A lone arginine stands among the lysines and nonpolar side chains of a mostly helical site on KhpA, an RNA-binding protein from Eubacteriales. The binder is a 70-residue minibinder that lays two helices across this site.

Target sequence: MKELVEVIARSLVDNPSEVSVNELQGEQSIILELKVAPEDMGKVIGKQGRIAKAIRTVVKAAAIKDDKKVVVEIIDVKS

Starting binder: SNLDFSYLSEREILIMLRENRQNLRELYEARAALAEYAEDHGQTPALERFQRIVARHIRIVDDIVKALEN

Structure prediction before any mutation:
């Protein structure tokens, strides 16, 4: 799951070396924290948040097949 | 389909149907958003991989919905 998010995010950004995904164990779910360079936030979010929604939707679909509950958070990091 | 949901109650089946039908609609929206993104930024091999991932998950969720309907 983490690797899936990393591959997707690196394909969208200008600074792939600054992409990181941190996996956290929540009480009822796995939380994937996606960090990108601040200048790449718009590429990961997309117009009206549609790319961020697409990422979350794919991860949700993958989690169903694996019988897991996964939440993706895109972390707004100020430089 | 190889999916077997016979252990679930009728209520659990209905909840899963609603959630997965919504997920399927959202996957179609994701496919459209990626096509628009490709128009704005160009079609690249990396973007094609994301598009293929979306297409694969459309098939997976569709199979789940069909299994729950039967």
């Amino acid at each position: 799951m983490k690797e899936l998010v990393e591959v997707i995010a690196r394909s969208l950004v200008d600074n792939p070396s600054e992409v990181s995904v941190n996996e956290l164990q929540g009480e009822q779910s796995i939380i994937l924290e996606l960090k990108v360079a601040p200048e790449d936030m718009g590429k990961v979010i997309g117009k009206q948040g549609r790319i961020a929604k697409a990422i979350r939707t794919v991860v949700k679909a993958a989690a169903i097949k694996d019988d897991k509950k996964v939440v993706v958070e895109i972390i707004d990091v100020k430089s | 389909s190889n999916l077997d949901f016979s252990y679930l109650s009728e209520r659990e089946i209905l909840i899963m149907l609603r959630e997965n039908r919504q997920n399927l609609r959202e996957l179609y929206e994701a496919r459209a958003a990626l096509a628009e993104y490709a128009e704005d930024h160009g079609q690249t091999p990396a973007l094609e991989r994301f598009q293929r991932i979306v297409a694969r998950h459309i098939r997976i969720v569709d199979d789940i919905v069909k299994a729950l309907e039967n």

All structures and outcomes here are computed, and none has been checked by experiment. Each variant edits the parent sequence, meaning the best-ranked binder so far.

## Variant 1: E26Q and A46N

What happens with E26Q in helix 1 and A46N in helix 2?

Prediction: The pair ranks worse. Binder E26 forms a salt bridge with target K60, and binder A46 rests against target S11. The variant has no reliable pose, so either the lost charge or the added bulk could be responsible.

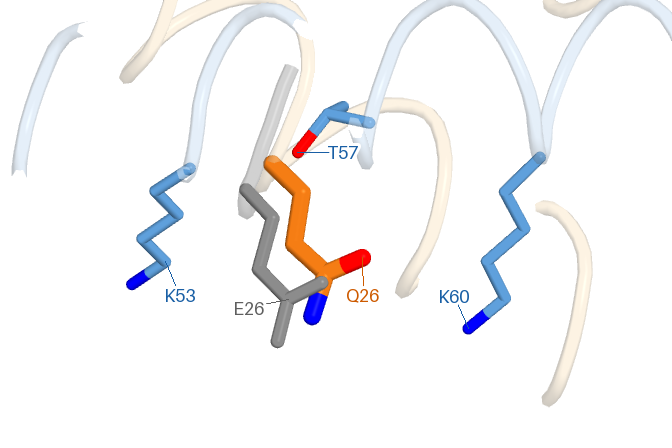
E26Q near target K53, T57 and K60, with the old side chain gray, the new one orange and target residues blue. These views use one predicted model apiece and draw its polar contacts as dashes; only those that persist from model to model count as bonds in the text.

## Variant 2: Y37F

Does removing a hydroxyl from helix 1, through Y37F, matter?

Prediction: The modelled interface improves greatly, and Y37F is carried forward. Tyrosine touches target L12 and I51 and hydrogen-bonds to the L12 backbone. Phenylalanine gives up that bond but keeps both neighbours and adds target K43, which binder H41 now also meets. This largely nonpolar patch seems to prefer a ring with no polar tip.

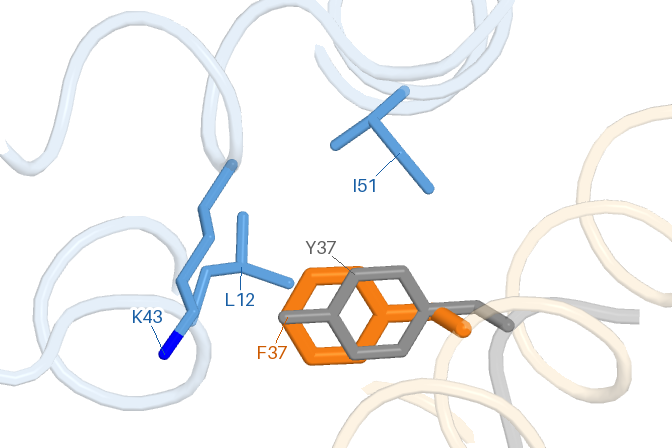
Y37F beside target L12, K43 and I51.

## Variant 3: H41Y

What does H41Y do at the end of helix 1?

Prediction: The ranking holds level, and the parent sequence stays. Either ring lies against target K43, apparently doing the same job.

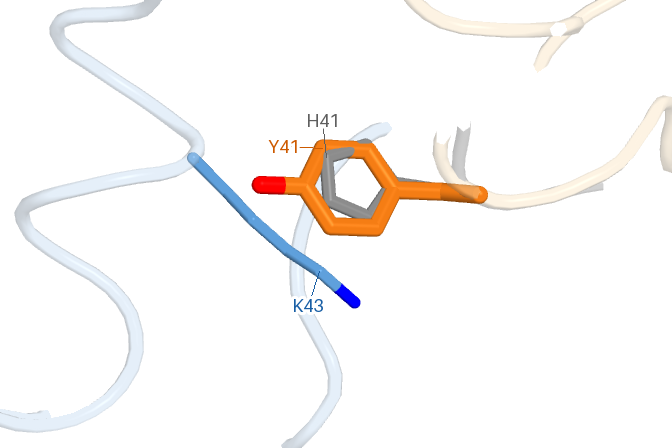
H41Y beside target K43.

## Variant 4: R49K

How does R49K, exchanging positive residues in helix 2, fare?

Prediction: It ranks about the same and is not kept. Arginine leans on target V7, whereas lysine finds no lasting partner, suggesting that this contact contributes little.

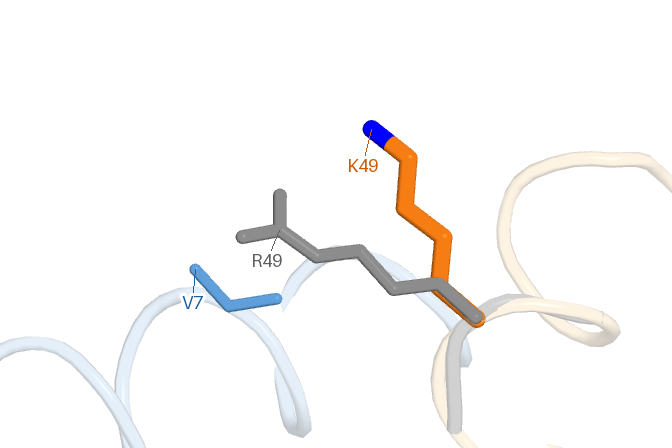
R49K near target V7.

## Variant 5: E26Y and F37Q

What if helix 1 gains one ring and loses another, with E26Y and F37Q?

Prediction: The variant comes out far behind. In the parent sequence, E26 touches target T57 and pairs with K60, while binder F37 nestles among target L12, K43 and I51. No dependable pose emerges, and losing the charge, the nonpolar ring or both could explain the drop.

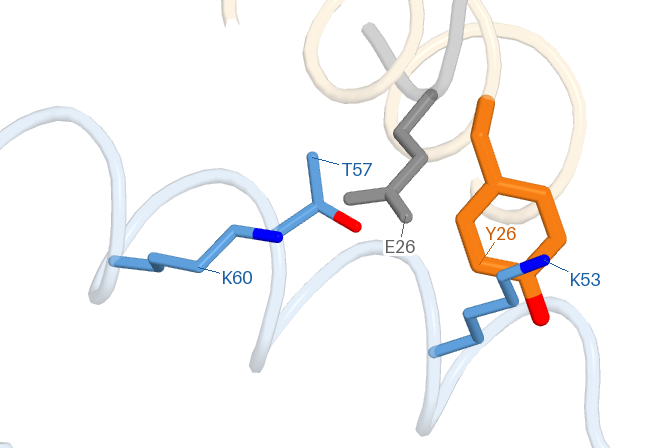
E26Y laid onto the parent's pose, near target K53, T57 and K60.

## Variant 6: E36V and A46I

How do two branched, nonpolar replacements, E36V and A46I, affect the design?

Prediction: They bring a large predicted loss. Binder E36 only grazes target K47 and R50, and binder A46 sits against target S11. Isoleucine may crowd that serine, while valine removes a charge near basic residues and suits helices less well. Without a trustworthy pose, the cause stays open.

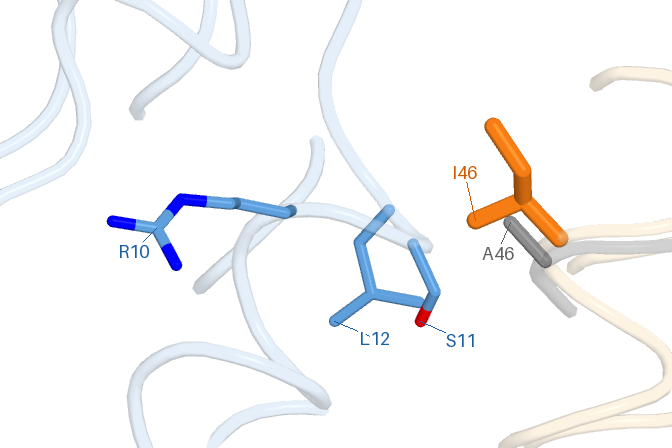
A46I near target R10, S11 and L12.

## Variant 7: A30W and T44H

What follows from A30W in helix 1 with T44H in the loop?

Prediction: The pair ranks far worse. Binder A30 lies against target A54, whereas binder T44 has no regular partner. The variant cannot be placed with confidence. Crowding by tryptophan is plausible, though neither edit is tested alone.

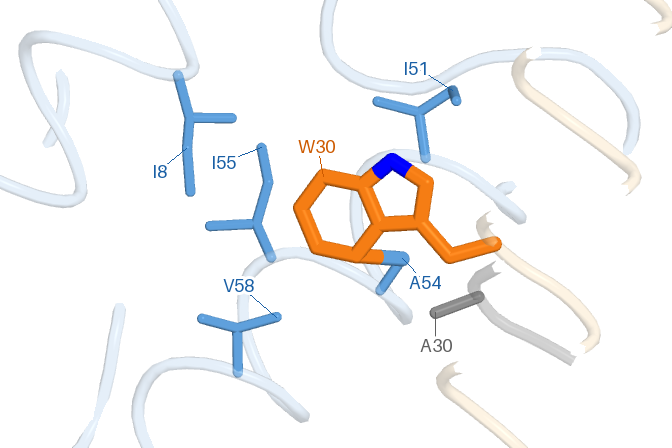
A30W amid target I8, I51, A54, I55 and V58.

## Variant 8: F37Y and H41Y

How does helix 1 fare with two tyrosines, from F37Y and H41Y?

Prediction: The modelled interface deteriorates sharply. Binder Y37 still meets target L12 and I51, but neither edited position holds target K43. New contacts from binder L27 and H57 to target V58 do not compensate. Since H41Y alone is neutral and Y37F alone helps, the hydroxyl at position 37 is the likely cause.

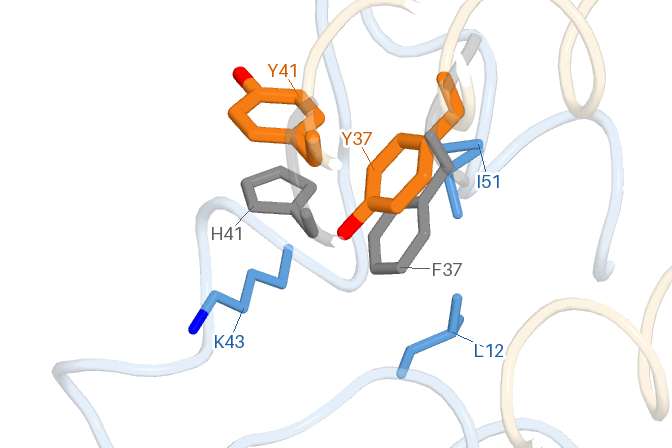
F37Y and H41Y beside target L12, K43 and I51.

## Variant 9: F37H

What about a different ring, with F37H?

Prediction: This edit is predicted to diminish binding greatly. Phenylalanine's fit among target L12, K43 and I51 gives way to an uncertain pose. Histidine is smaller and more polar, so aromatic character alone appears insufficient.

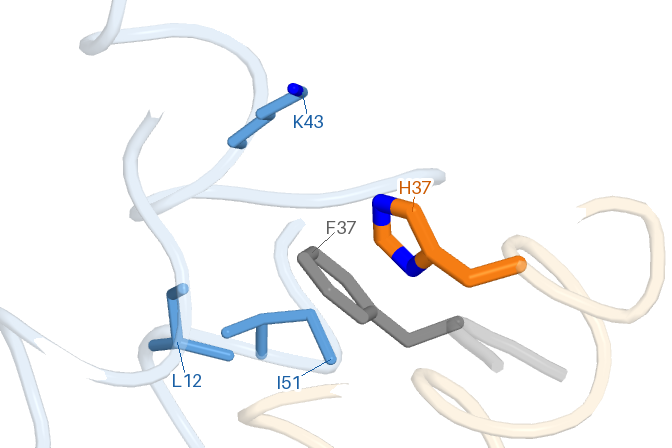
F37H laid onto the parent's pose, beside target L12, K43 and I51.

## Variant 10: N23L and H41Y

What do N23L and H41Y, far apart on helix 1, do together?

Prediction: They come out ahead, and both enter the parent sequence. Binder N23 merely brushes target K60 and I64, whereas leucine settles against both and target A61. Binder Y41 keeps the contact with target K43. Because H41Y alone changes little, the gain probably comes from leucine covering nonpolar surface, which can include a lysine's hydrocarbon stem.

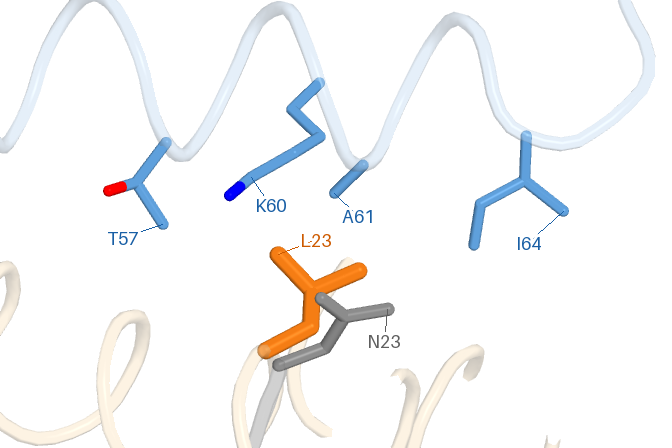
N23L beside target T57, K60, A61 and I64.

## Variant 11: Y28F

What comes of removing another helix 1 hydroxyl, with Y28F?

Prediction: The ranking hardly moves, and the edit is set aside. Neither ring engages the target steadily, which may explain the contrast with Y37F. Binder F50 loses touch with target V58 at no evident cost.

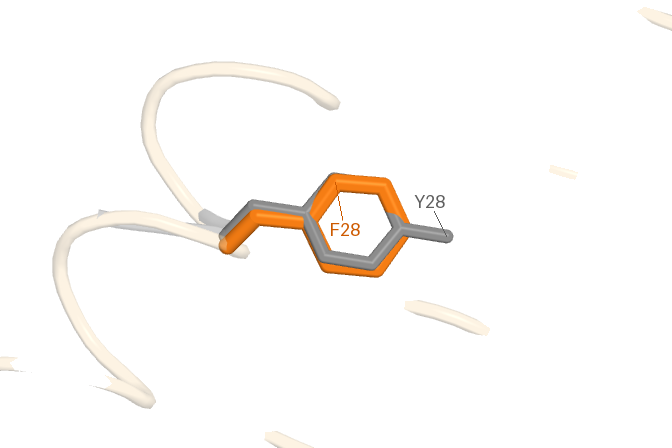
Y28F, with no target residue close enough to draw.

## Variant 12: A30F

How does A30F fare on its own?

Prediction: It ranks far worse. Alanine's methyl group meets target A54, and phenylalanine yields no credible pose. The helices probably approach too closely here to admit a ring.

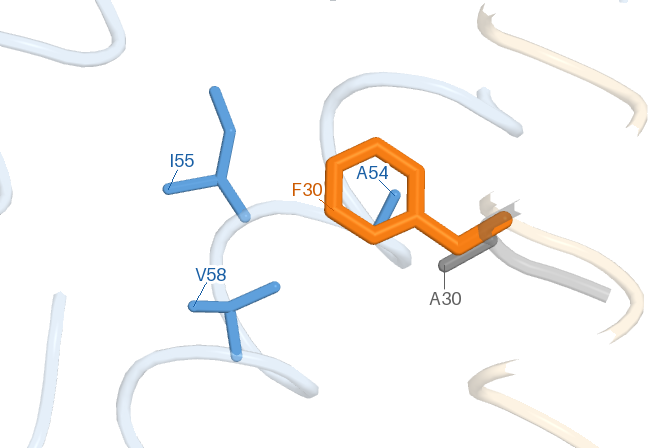
A30F near target A54, I55 and V58.

## Variant 13: L23F

What does a larger nonpolar side chain do in L23F?

Prediction: The variant falls behind. Phenylalanine keeps target K60 and A61 but trades target I64 for T57. Binder I53 gains target V58, while binder E26 and H57 lose target T57 and A62, respectively. The rigid ring may shift a fit that leucine leaves undisturbed.

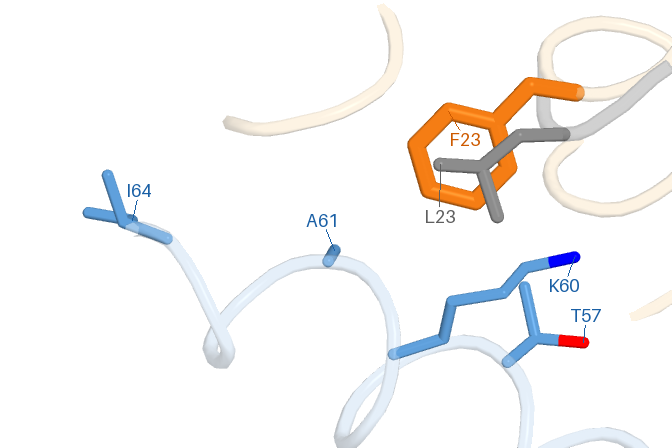
L23F beside target T57, K60, A61 and I64.

## Variant 14: I13R

Does adding a charge early in helix 1, through I13R, alter the ranking?

Prediction: There is no appreciable change, and the parent sequence stands. Neither residue makes lasting contact with the target, as expected of a position outside the interface.

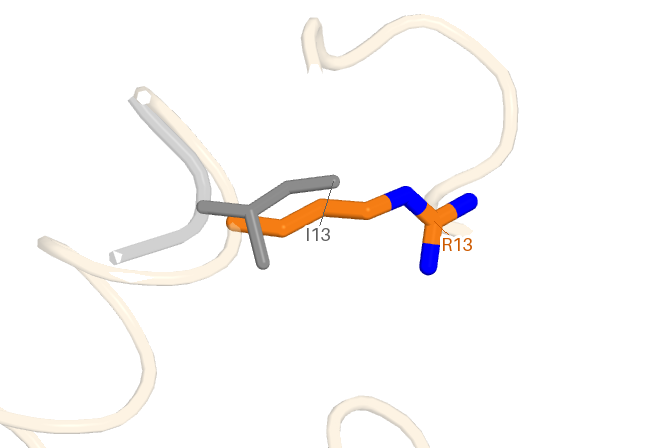
I13R, with no target residue close enough to draw.

## Variant 15: E29K

What happens when E29K reverses a charge on helix 1?

Prediction: The variant roughly ties with the parent sequence and is not adopted. The salt bridge to target K53 disappears, as does the contact between binder F50 and target V58. Exposed salt bridges often add little because water competes for both charges, which may apply here.

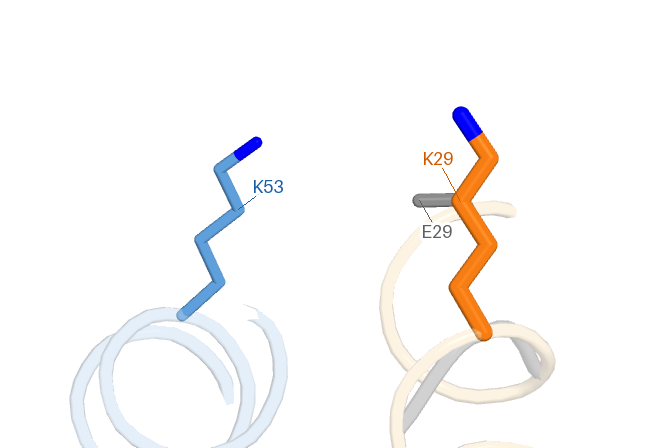
E29K near target K53.

## Variant 16: A33L

How does the design respond to A33L in helix 1?

Prediction: The predicted loss is large. Alanine rests on target R50. Leucine also reaches target I51, and binder L27 gains target V58. However, binder E26 loses target T57 and its salt bridge to K60, and binder E29 parts from target K53. The bulk seems to displace the helix, buying local contact at the expense of the wider fit.

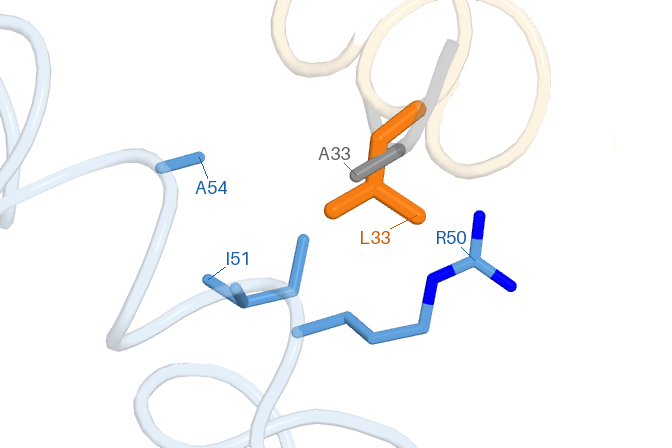
A33L beside target R50, I51 and A54.

## Variant 17: A30K

What does a flexible, charged side chain do in A30K?

Prediction: It comes out far behind. The close contact with target A54 is replaced by no convincing arrangement. Nearby target lysines may repel the charge, but size is what lysine shares with the phenylalanine and tryptophan tried here.

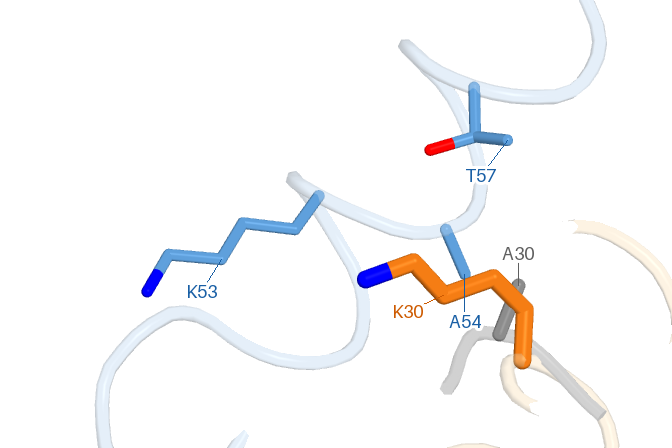
A30K near target K53, A54 and T57.

## Variant 18: F37I and Y41E

What results from replacing two rings, with F37I and Y41E?

Prediction: The pair ranks far worse. Binder I37 retains target I51 but loses L12 and K43, and binder E41 does not hold that lysine despite its opposite charge. Binder D40 loses its salt bridge to target K47, and binder E26 and F50 leave target T57 and V58, although binder I53 gains target I8. Reduced coverage by the rings is a plausible cause, but the two edits cannot be separated.

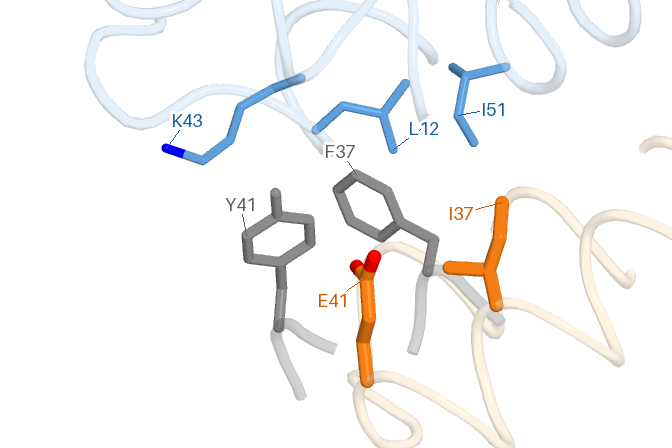
F37I and Y41E beside target L12, K43 and I51.

## The best-ranked design

Variant 10, carrying N23L, Y37F and H41Y, is the overall best and ranks far better than the start.

Final sequence: SNLDFSYLSEREILIMLRENRQLLRELYEARAALAEFAEDYGQTPALERFQRIVARHIRIVDDIVKALEN

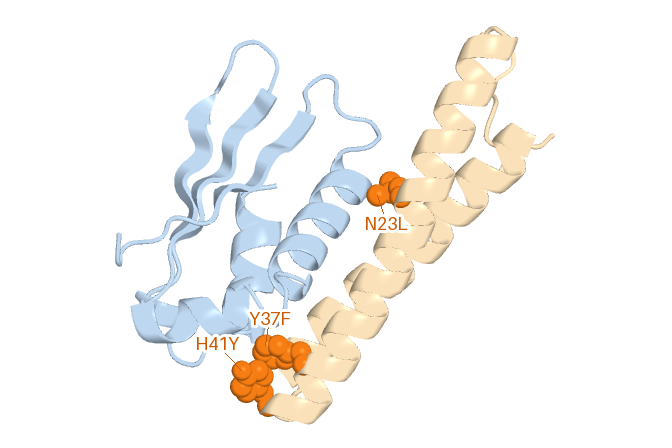
The final complex, with the target pale blue, the binder pale orange and side chains that differ from the start as orange spheres.

## What KhpA wants from a binder

The predictions favor two nonpolar anchors on helix 1: phenylalanine at position 37, against target L12, K43 and I51, and leucine at 23, against target K60, A61 and I64. Between them, they favor alanine at 30 and 33, facing target A54 and R50. Binder L27, F50 and I53 add nonpolar contact, though no variant tests them.

Binder E26, E29, E36 and D40 pair with target K60, K53, R50 and K47, respectively. Only E29 is edited alone, and its salt bridge appears dispensable. Binder positions 13, 28 and 49 tolerate the edits tried, and 41 accepts histidine or tyrosine.

For predicted binding, the things to avoid are a polar group at binder position 37, extra bulk at 30 or 33, and phenylalanine in place of leucine at 23.